# Side-chain swaps in a nanobody designed against a bacterial DUF4160 domain-containing protein

Target, a bacterial DUF4160 domain-containing protein: MRIINIHSPDIKQYQEFYTMPIIARFYGIIIKMFFIQSEHQPPHFHAIYGEYNAIFAIESLEMIEGDLPKRAYAFIAEWAQEHQQELLDMWNTQEFKQLPGLE

Starting nanobody (numbered sequentially, not by an antibody scheme): QVQLVESGGGLVQPRGSLRLSCAASGFTLKDYLVSWYRQAPGKEREMVSTITPIRGTTNYSDSVKGRFTISRDNAKNTVYLHMNSLKPEDTAVYYCNAKIYRGSPWGQGTQVTVSS

Predicted complex (target, then binder):
Amino acid sequence: MRIINIHSPDIKQYQEFYTMPIIARFYGIIIKMFFIQSEHQPPHFHAIYGEYNAIFAIESLEMIEGDLPKRAYAFIAEWAQEHQQELLDMWNTQEFKQLPGLE
Amino acid sequence: QVQLVESGGGLVQPRGSLRLSCAASGFTLKDYLVSWYRQAPGKEREMVSTITPIRGTTNYSDSVKGRFTISRDNAKNTVYLHMNSLKPEDTAVYYCNAKIYRGSPWGQGTQVTVSS
């Protein structure tokens, strides 16, 4: 696996044209995580459902930004609780992999 | 108005049992991640147990595994914490919390005191 330097021109171009890694898909929901972390946000992931977009804190599992229909929220909470440690591990190592969705 | 009310706390002897209740009004508990937390004097609030909205999967902190059981009664819109084999270190105010959208509600708490 090749580590990409985020401060080089290649990484800047990569970030501008490259989509976030997809961690999981289930019930029309897409889970993504960024390579680059803000020092002012807790460990987090993005959840996308149709036109809705939300950010969840991994440790508290609270929705810290955005909006979702109640049913989409419930599926995400279910999945994230099951995979919480794996999500935190990926955040800390910055080595992203696809996880199983809700069956 | 969204509200959670904890009840069922009290004074109990070591190795005793209690059942705490978390009754919700203004929203449906089964749609959300619901957790029990506890806070002992001078300590930070810590997670005790969670129950998930869809499957009802339960999780426990290491300190209570095998002794506490979280459950949900959807007809009563209530989540329970069944506490067995209680120890003095379980003494705390117990709170329930539902991860509703932003601004998850907290109840007022219920005191559990295990005599030493």

All structures were modeled, and every effect on binding is a prediction rather than a measurement.

## Mutant 1

Tyr32Lys with Arg55Gln was predicted to bind far more weakly than the starting design. Originally, Tyr32 in CDR1 lay against target Tyr73, while Arg55 in CDR2 rested on target Glu78 and formed a salt bridge with target Glu82. Neutral glutamine cannot form that bridge, but the mutant could not be placed reliably on the target, and either swap may have been responsible.

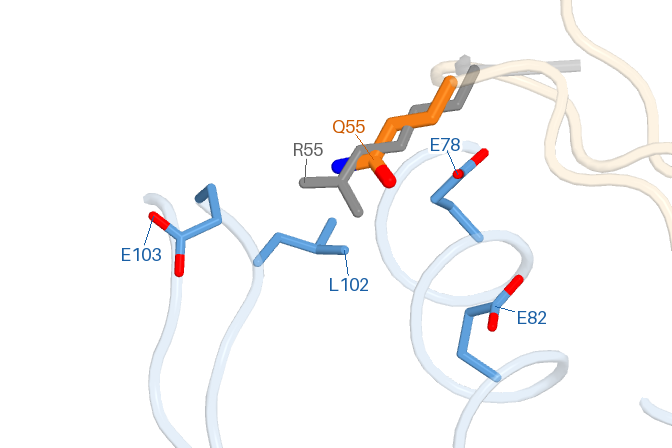
Arg55Gln near target Glu78 and Glu82, with the old side chain gray, the new one orange and target residues blue. The close-ups each come from a single predicted structure, whose polar contacts are dashed; only those that persist from model to model count as bonds in the text.

## Mutant 2

The calculation strongly disfavored Pro53Gln with Arg102Phe. Pro53 in CDR2 had sat against Ala74 and Ala77 on a target helix, whereas Arg102 in CDR3 only grazed target Met63 and Gly66. No dependable complex emerged, perhaps because a compact, rigid ring suits the small alanines better than a flexible polar chain.

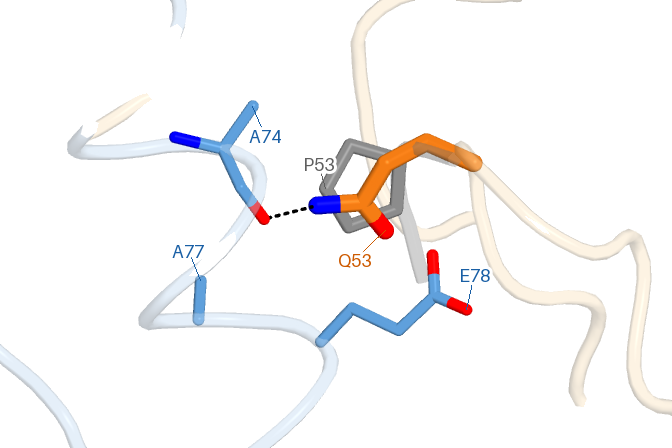
Pro53Gln beside target Ala74, Ala77 and Glu78.

## Mutant 3

Thr52Pro with Arg102Glu was far inferior by the score. Thr52 in CDR2 had hydrogen-bonded to target Glu78 and also contacted target Gln81. Proline lacks a hydroxyl and restricts the backbone, which may explain the uncertain binding mode, although the charge reversal at binder position 102 could have contributed.

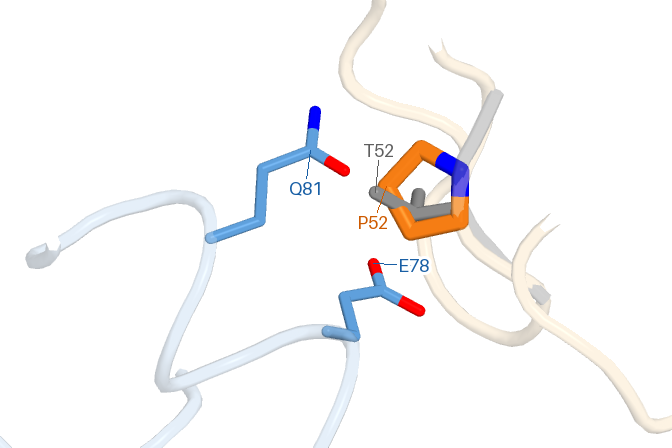
Thr52Pro beside target Glu78 and Gln81.

## Mutant 4

Thr50Tyr with Thr52Met was predicted to impair binding severely. Both CDR2 threonines had faced target Gln81, with Thr50 only brushing it. The swaps added bulk and removed the hydroxyl that had been positioned to bond with target Glu78. Crowding was plausible, but there was no trustworthy model to confirm it.

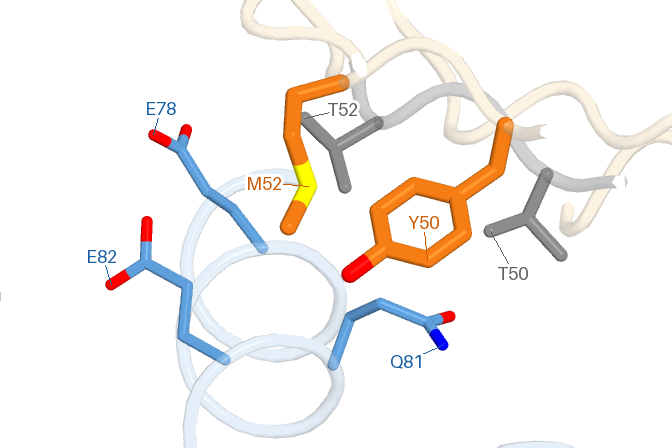
Thr52Met and Thr50Tyr near target Glu78, Gln81 and Glu82.

## Mutant 5

Thr52Ser with Ile54Arg was predicted to bind more weakly. Ile54 in CDR2 had nestled against target Ala74, Phe75 and Glu78, hydrogen-bonding to the last through its backbone. Arginine traded these contacts for a salt bridge with Glu78, and Ser52 lost its bond to that glutamate despite keeping a hydroxyl.

The nanobody shifted, gaining contacts with target Ser60 and Ala77 but losing others with Lys70, Tyr73 and Ala74. The new charge pair apparently did not make up for the original fit.

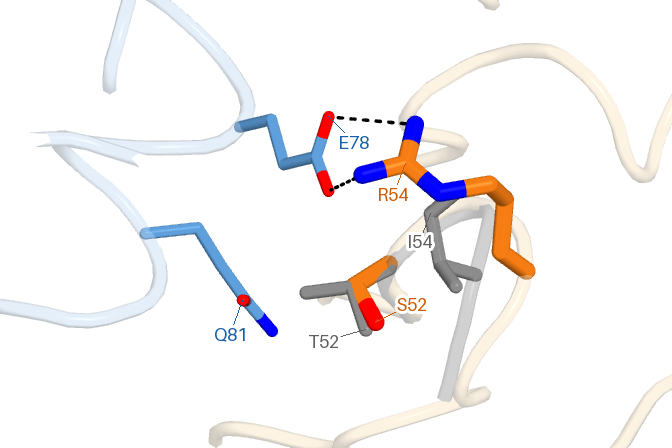
Ile54Arg and Thr52Ser near target Glu78 and Gln81, with the old binder laid onto the new pose.

## Mutant 6

Thr57Ser with Ile100Tyr was predicted to improve binding and became the best design so far. Ile100 in CDR3 had made no consistent contact, whereas the larger tyrosine just reached target Tyr73. Position 57 in CDR2 skimmed target Glu78 before and after.

Binder Leu33 gained contact with target Ala77 as Pro53 lost it, and binder Tyr101 left target Asp67. These small changes did not clearly explain the gain.

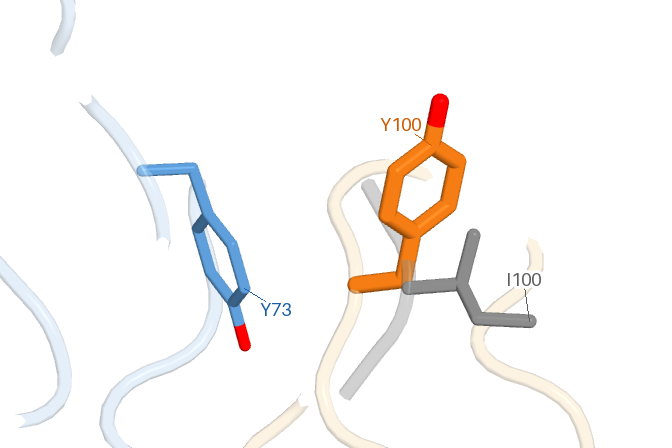
Ile100Tyr beside target Tyr73.

## Mutant 7

Leu33Ile with Ile54Leu was predicted to be very harmful relative to mutant 6. In CDR1, Ile33 kept the contact with target Ala77 and added one with target Leu61. Leu54 retained all of isoleucine's partners and its backbone hydrogen bond. The contacts therefore did not account for the result, although side-chain branching may matter at one or both sites.

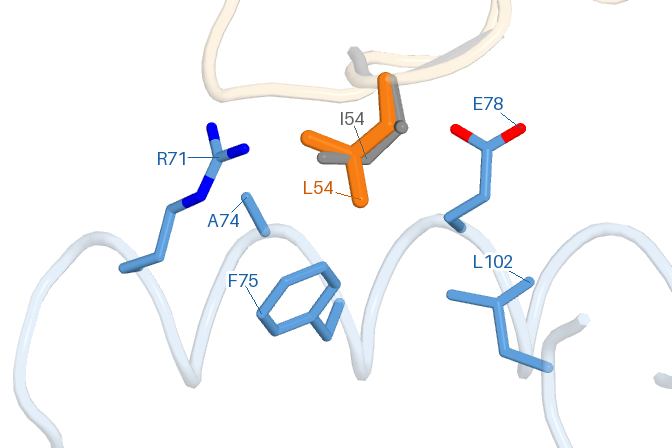
Ile54Leu beside target Ala74, Phe75 and Glu78.

## Mutant 8

Pro53Ile with Tyr100Phe scored far below the best design so far. Pro53 had rested on target Ala74, and Tyr100 had only lightly met target Tyr73. The mutant yielded no credible complex. Since isoleucine is also nonpolar, the shape or rigidity of proline may have mattered, though the tyrosine hydroxyl was removed at the same time.

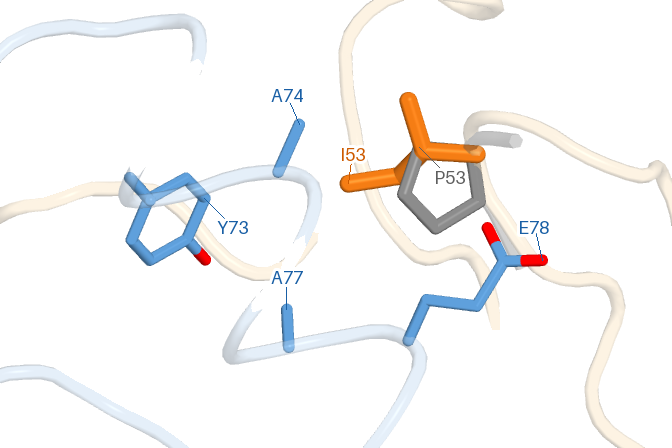
Pro53Ile near target Ala74, Ala77 and Glu78.

## Mutant 9

Tyr32Asp with Tyr101Ser was favored by the calculation and replaced mutant 6 as the best design so far. Tyr32 had by then made only marginal contact with target Lys70 and Tyr73, whereas Asp32 settled against Lys70. In CDR3, Ser101 gave up the tyrosine's contact with target Met63.

Binder Thr28 and Lys30 gained backbone hydrogen bonds with target Lys70. This closer CDR1 fit may have outweighed both the approach of Lys30 to the like-charged target Arg71 and the loss of a backbone bond between binder Lys99 and target Tyr73.

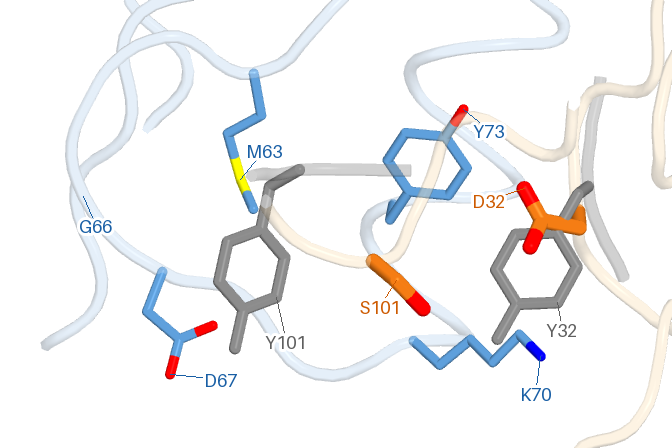
Tyr32Asp and Tyr101Ser near target Met63, Lys70 and Tyr73.

## Mutant 10

Arg55Leu with Arg102Gln was predicted to bind much more weakly than mutant 9. Leu55 kept its packing and backbone bond with target Glu78, but lost the salt bridge to target Glu82 and the contacts with target Leu102 and Glu103. Binder Gln102 lost a hydrogen bond to the backbone of target Gly66. Together with mutant 1, this suggested that the acidic patch suits a long, positive side chain at binder position 55.

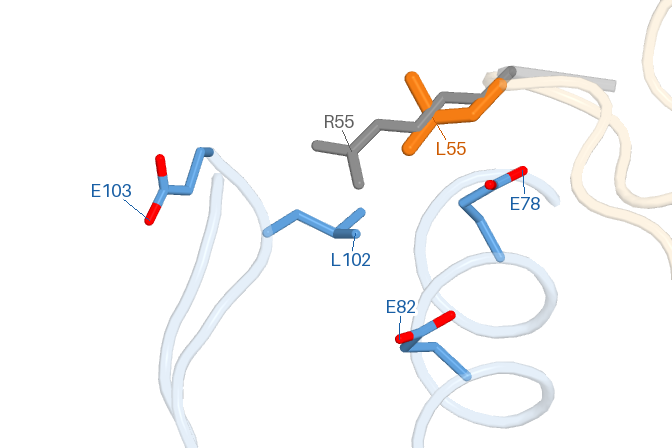
Arg55Leu near target Glu78, Glu82, Leu102 and Glu103.

## Mutant 11

The calculation heavily disfavored Lys30Asp with Thr52Arg, and the nanobody's placement was unresolved. In principle, aspartate could have relieved the repulsion between binder Lys30 and target Arg71, and arginine could have paired with target Glu78. One possible explanation was that arginine was too large for the space Thr52 occupied against target Glu78 and Gln81.

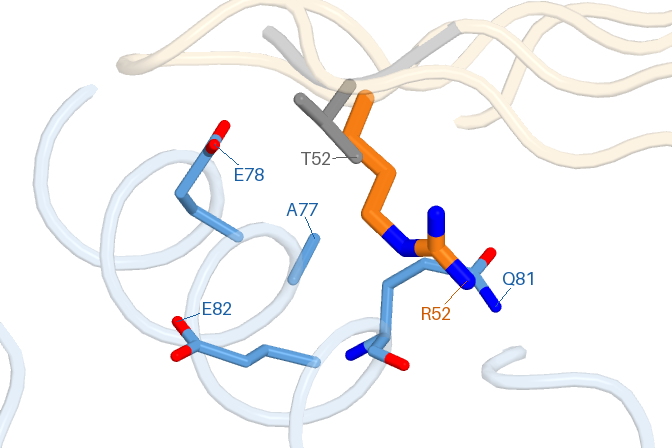
Thr52Arg near target Glu78, Gln81 and Glu82, with the mutant laid onto the earlier design's pose.

## Mutant 12

Ser57Thr with Tyr100Glu was predicted to impair binding greatly. In mutant 9, Tyr100 lay against target Lys70 and Tyr73 and hydrogen-bonded to the backbone of target Leu68 and Lys70. Glu100 made only faint contacts, and binder Lys30, Pro53 and Arg55 each lost an interaction. The restored Thr57 still just skimmed target Glu78, so the missing aromatic side chain was the likelier cause.

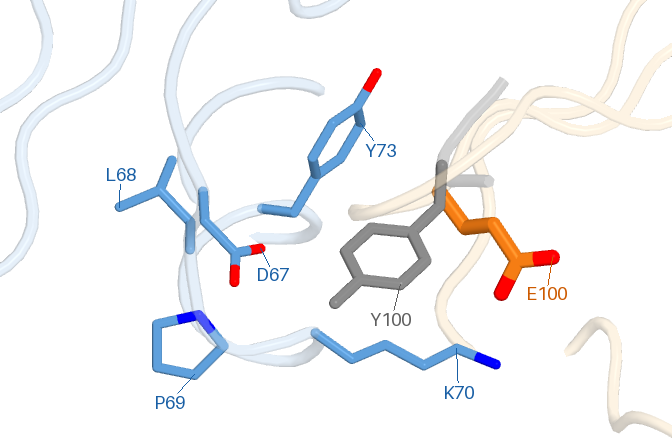
Tyr100Glu near target Leu68, Lys70 and Tyr73.

## Mutant 13

Lys30Tyr with Thr52Lys was markedly inferior by the score. Tyrosine removed the positive charge near target Arg71, while lysine replaced the short hydrogen-bond donor to target Glu78 with a long one. No reliable binding mode was found, consistent with a tight space at binder position 52, although neither swap was tested alone.

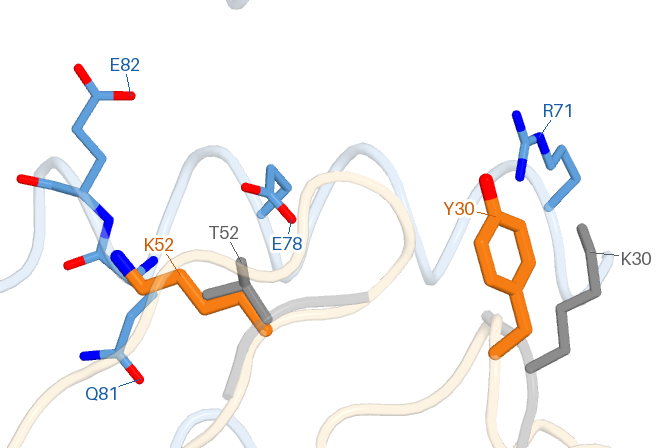
Thr52Lys and Lys30Tyr near target Arg71, Glu78 and Gln81, with the mutant laid onto the earlier design's pose.

## Mutant 14

Thr50Ser with Pro53Arg was predicted to be highly harmful. Thr50 had scarcely reached target Gln81, whereas Pro53 had covered target Ala74 and Ala77. As with glutamine and isoleucine at position 53, the model of the complex was uncertain, which again pointed to a preference for proline against this shallow helical surface.

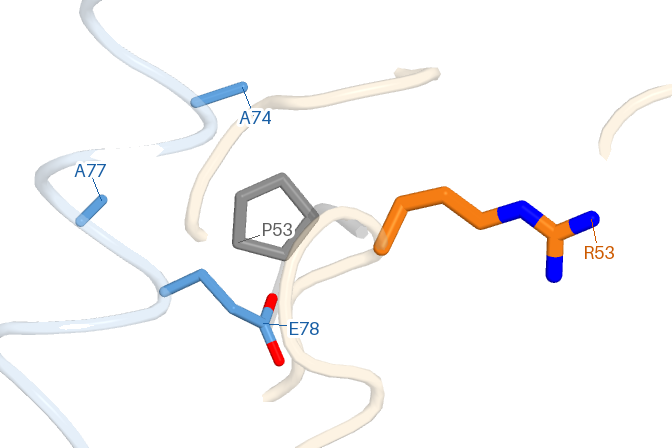
Pro53Arg near target Ala74, Ala77 and Glu78, with the mutant laid onto the earlier design's pose.

## Mutant 15

Ile54Val with Tyr100Phe was predicted to bind more weakly than the best design so far. Val54 kept the same target partners with one carbon fewer. Phe100 still lay against target Lys70 and Tyr73 but could no longer hydrogen-bond to the target backbone. The missing hydroxyl, looser packing by valine, or both could explain the decline.

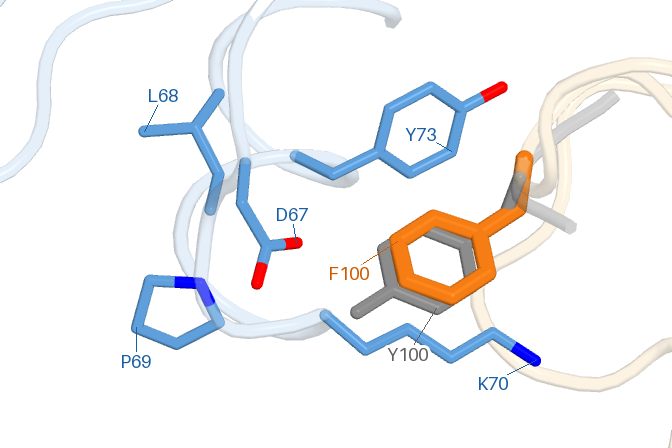
Tyr100Phe near target Leu68, Lys70 and Tyr73.

## Mutant 16

Asp32Thr with Gly56Asp was predicted to bind more tightly than mutant 9 and was retained. Thr32 touched target Lys70 more lightly than aspartate had, and Asp56 in CDR2 lost glycine's slight contact with target Glu78.

Elsewhere, binder Pro53 gained packing on target Glu78, and binder Ser104 hydrogen-bonded to target Glu62 as Lys99 lost its salt bridge there. Tyr100 lost its contacts with target Leu68 and Tyr73. This mixed exchange left the reason for the gain unclear.

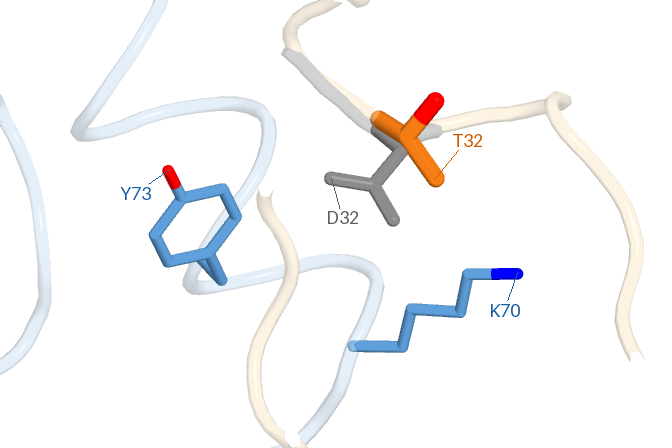
Asp32Thr near target Lys70 and Tyr73.

## Final design and target preferences

Mutant 16 was the best design overall, with a confidently modeled interface and far better predicted binding than the start. It carried Tyr32Thr, Gly56Asp, Thr57Ser, Ile100Tyr and Tyr101Ser.

Final sequence: QVQLVESGGGLVQPRGSLRLSCAASGFTLKDTLVSWYRQAPGKEREMVSTITPIRDSTNYSDSVKGRFTISRDNAKNTVYLHMNSLKPEDTAVYYCNAKYSRGSPWGQGTQVTVSS

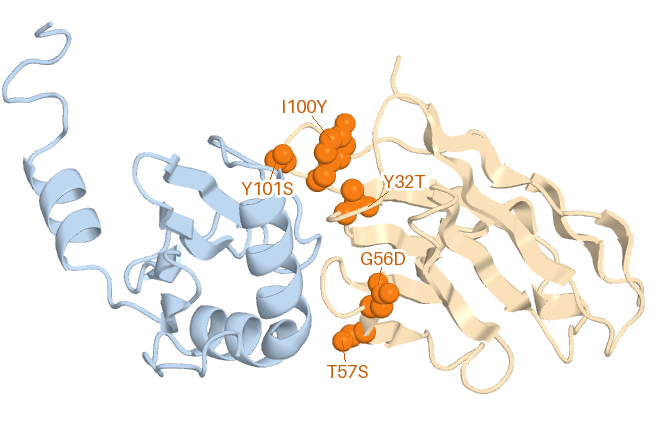
The final complex, with the target pale blue, the binder pale orange and side chains that differ from the start as orange spheres.

Because all swaps came in pairs, preferences at single positions remained inferences. Above all, the predictions favored an intact CDR2 segment along the target helix. This meant a small hydrogen-bonding threonine at 52 for target Glu78, proline at 53 over target Ala74 and Ala77, hydrophobic isoleucine at 54 against target Phe75, and positively charged arginine at 55 for target Glu82.

Around that core, they favored tyrosine at binder position 100 against target Lys70, and smaller polar residues at 32 and 101. In the final model, binder Thr28 and Lys30 hydrogen-bonded to target Lys70, Asp31 paired with target Arg71, and Leu33, Lys99 and Ser104 met the target loop from Ser60 to Glu62.

The predictions argued against bulk at binder position 52, replacing Pro53, neutralizing Arg55 or putting an acid at 100. Even conservative swaps at 52 and 54 appeared only in disfavored mutants, as did attempts to face target Glu78 with a new positive charge.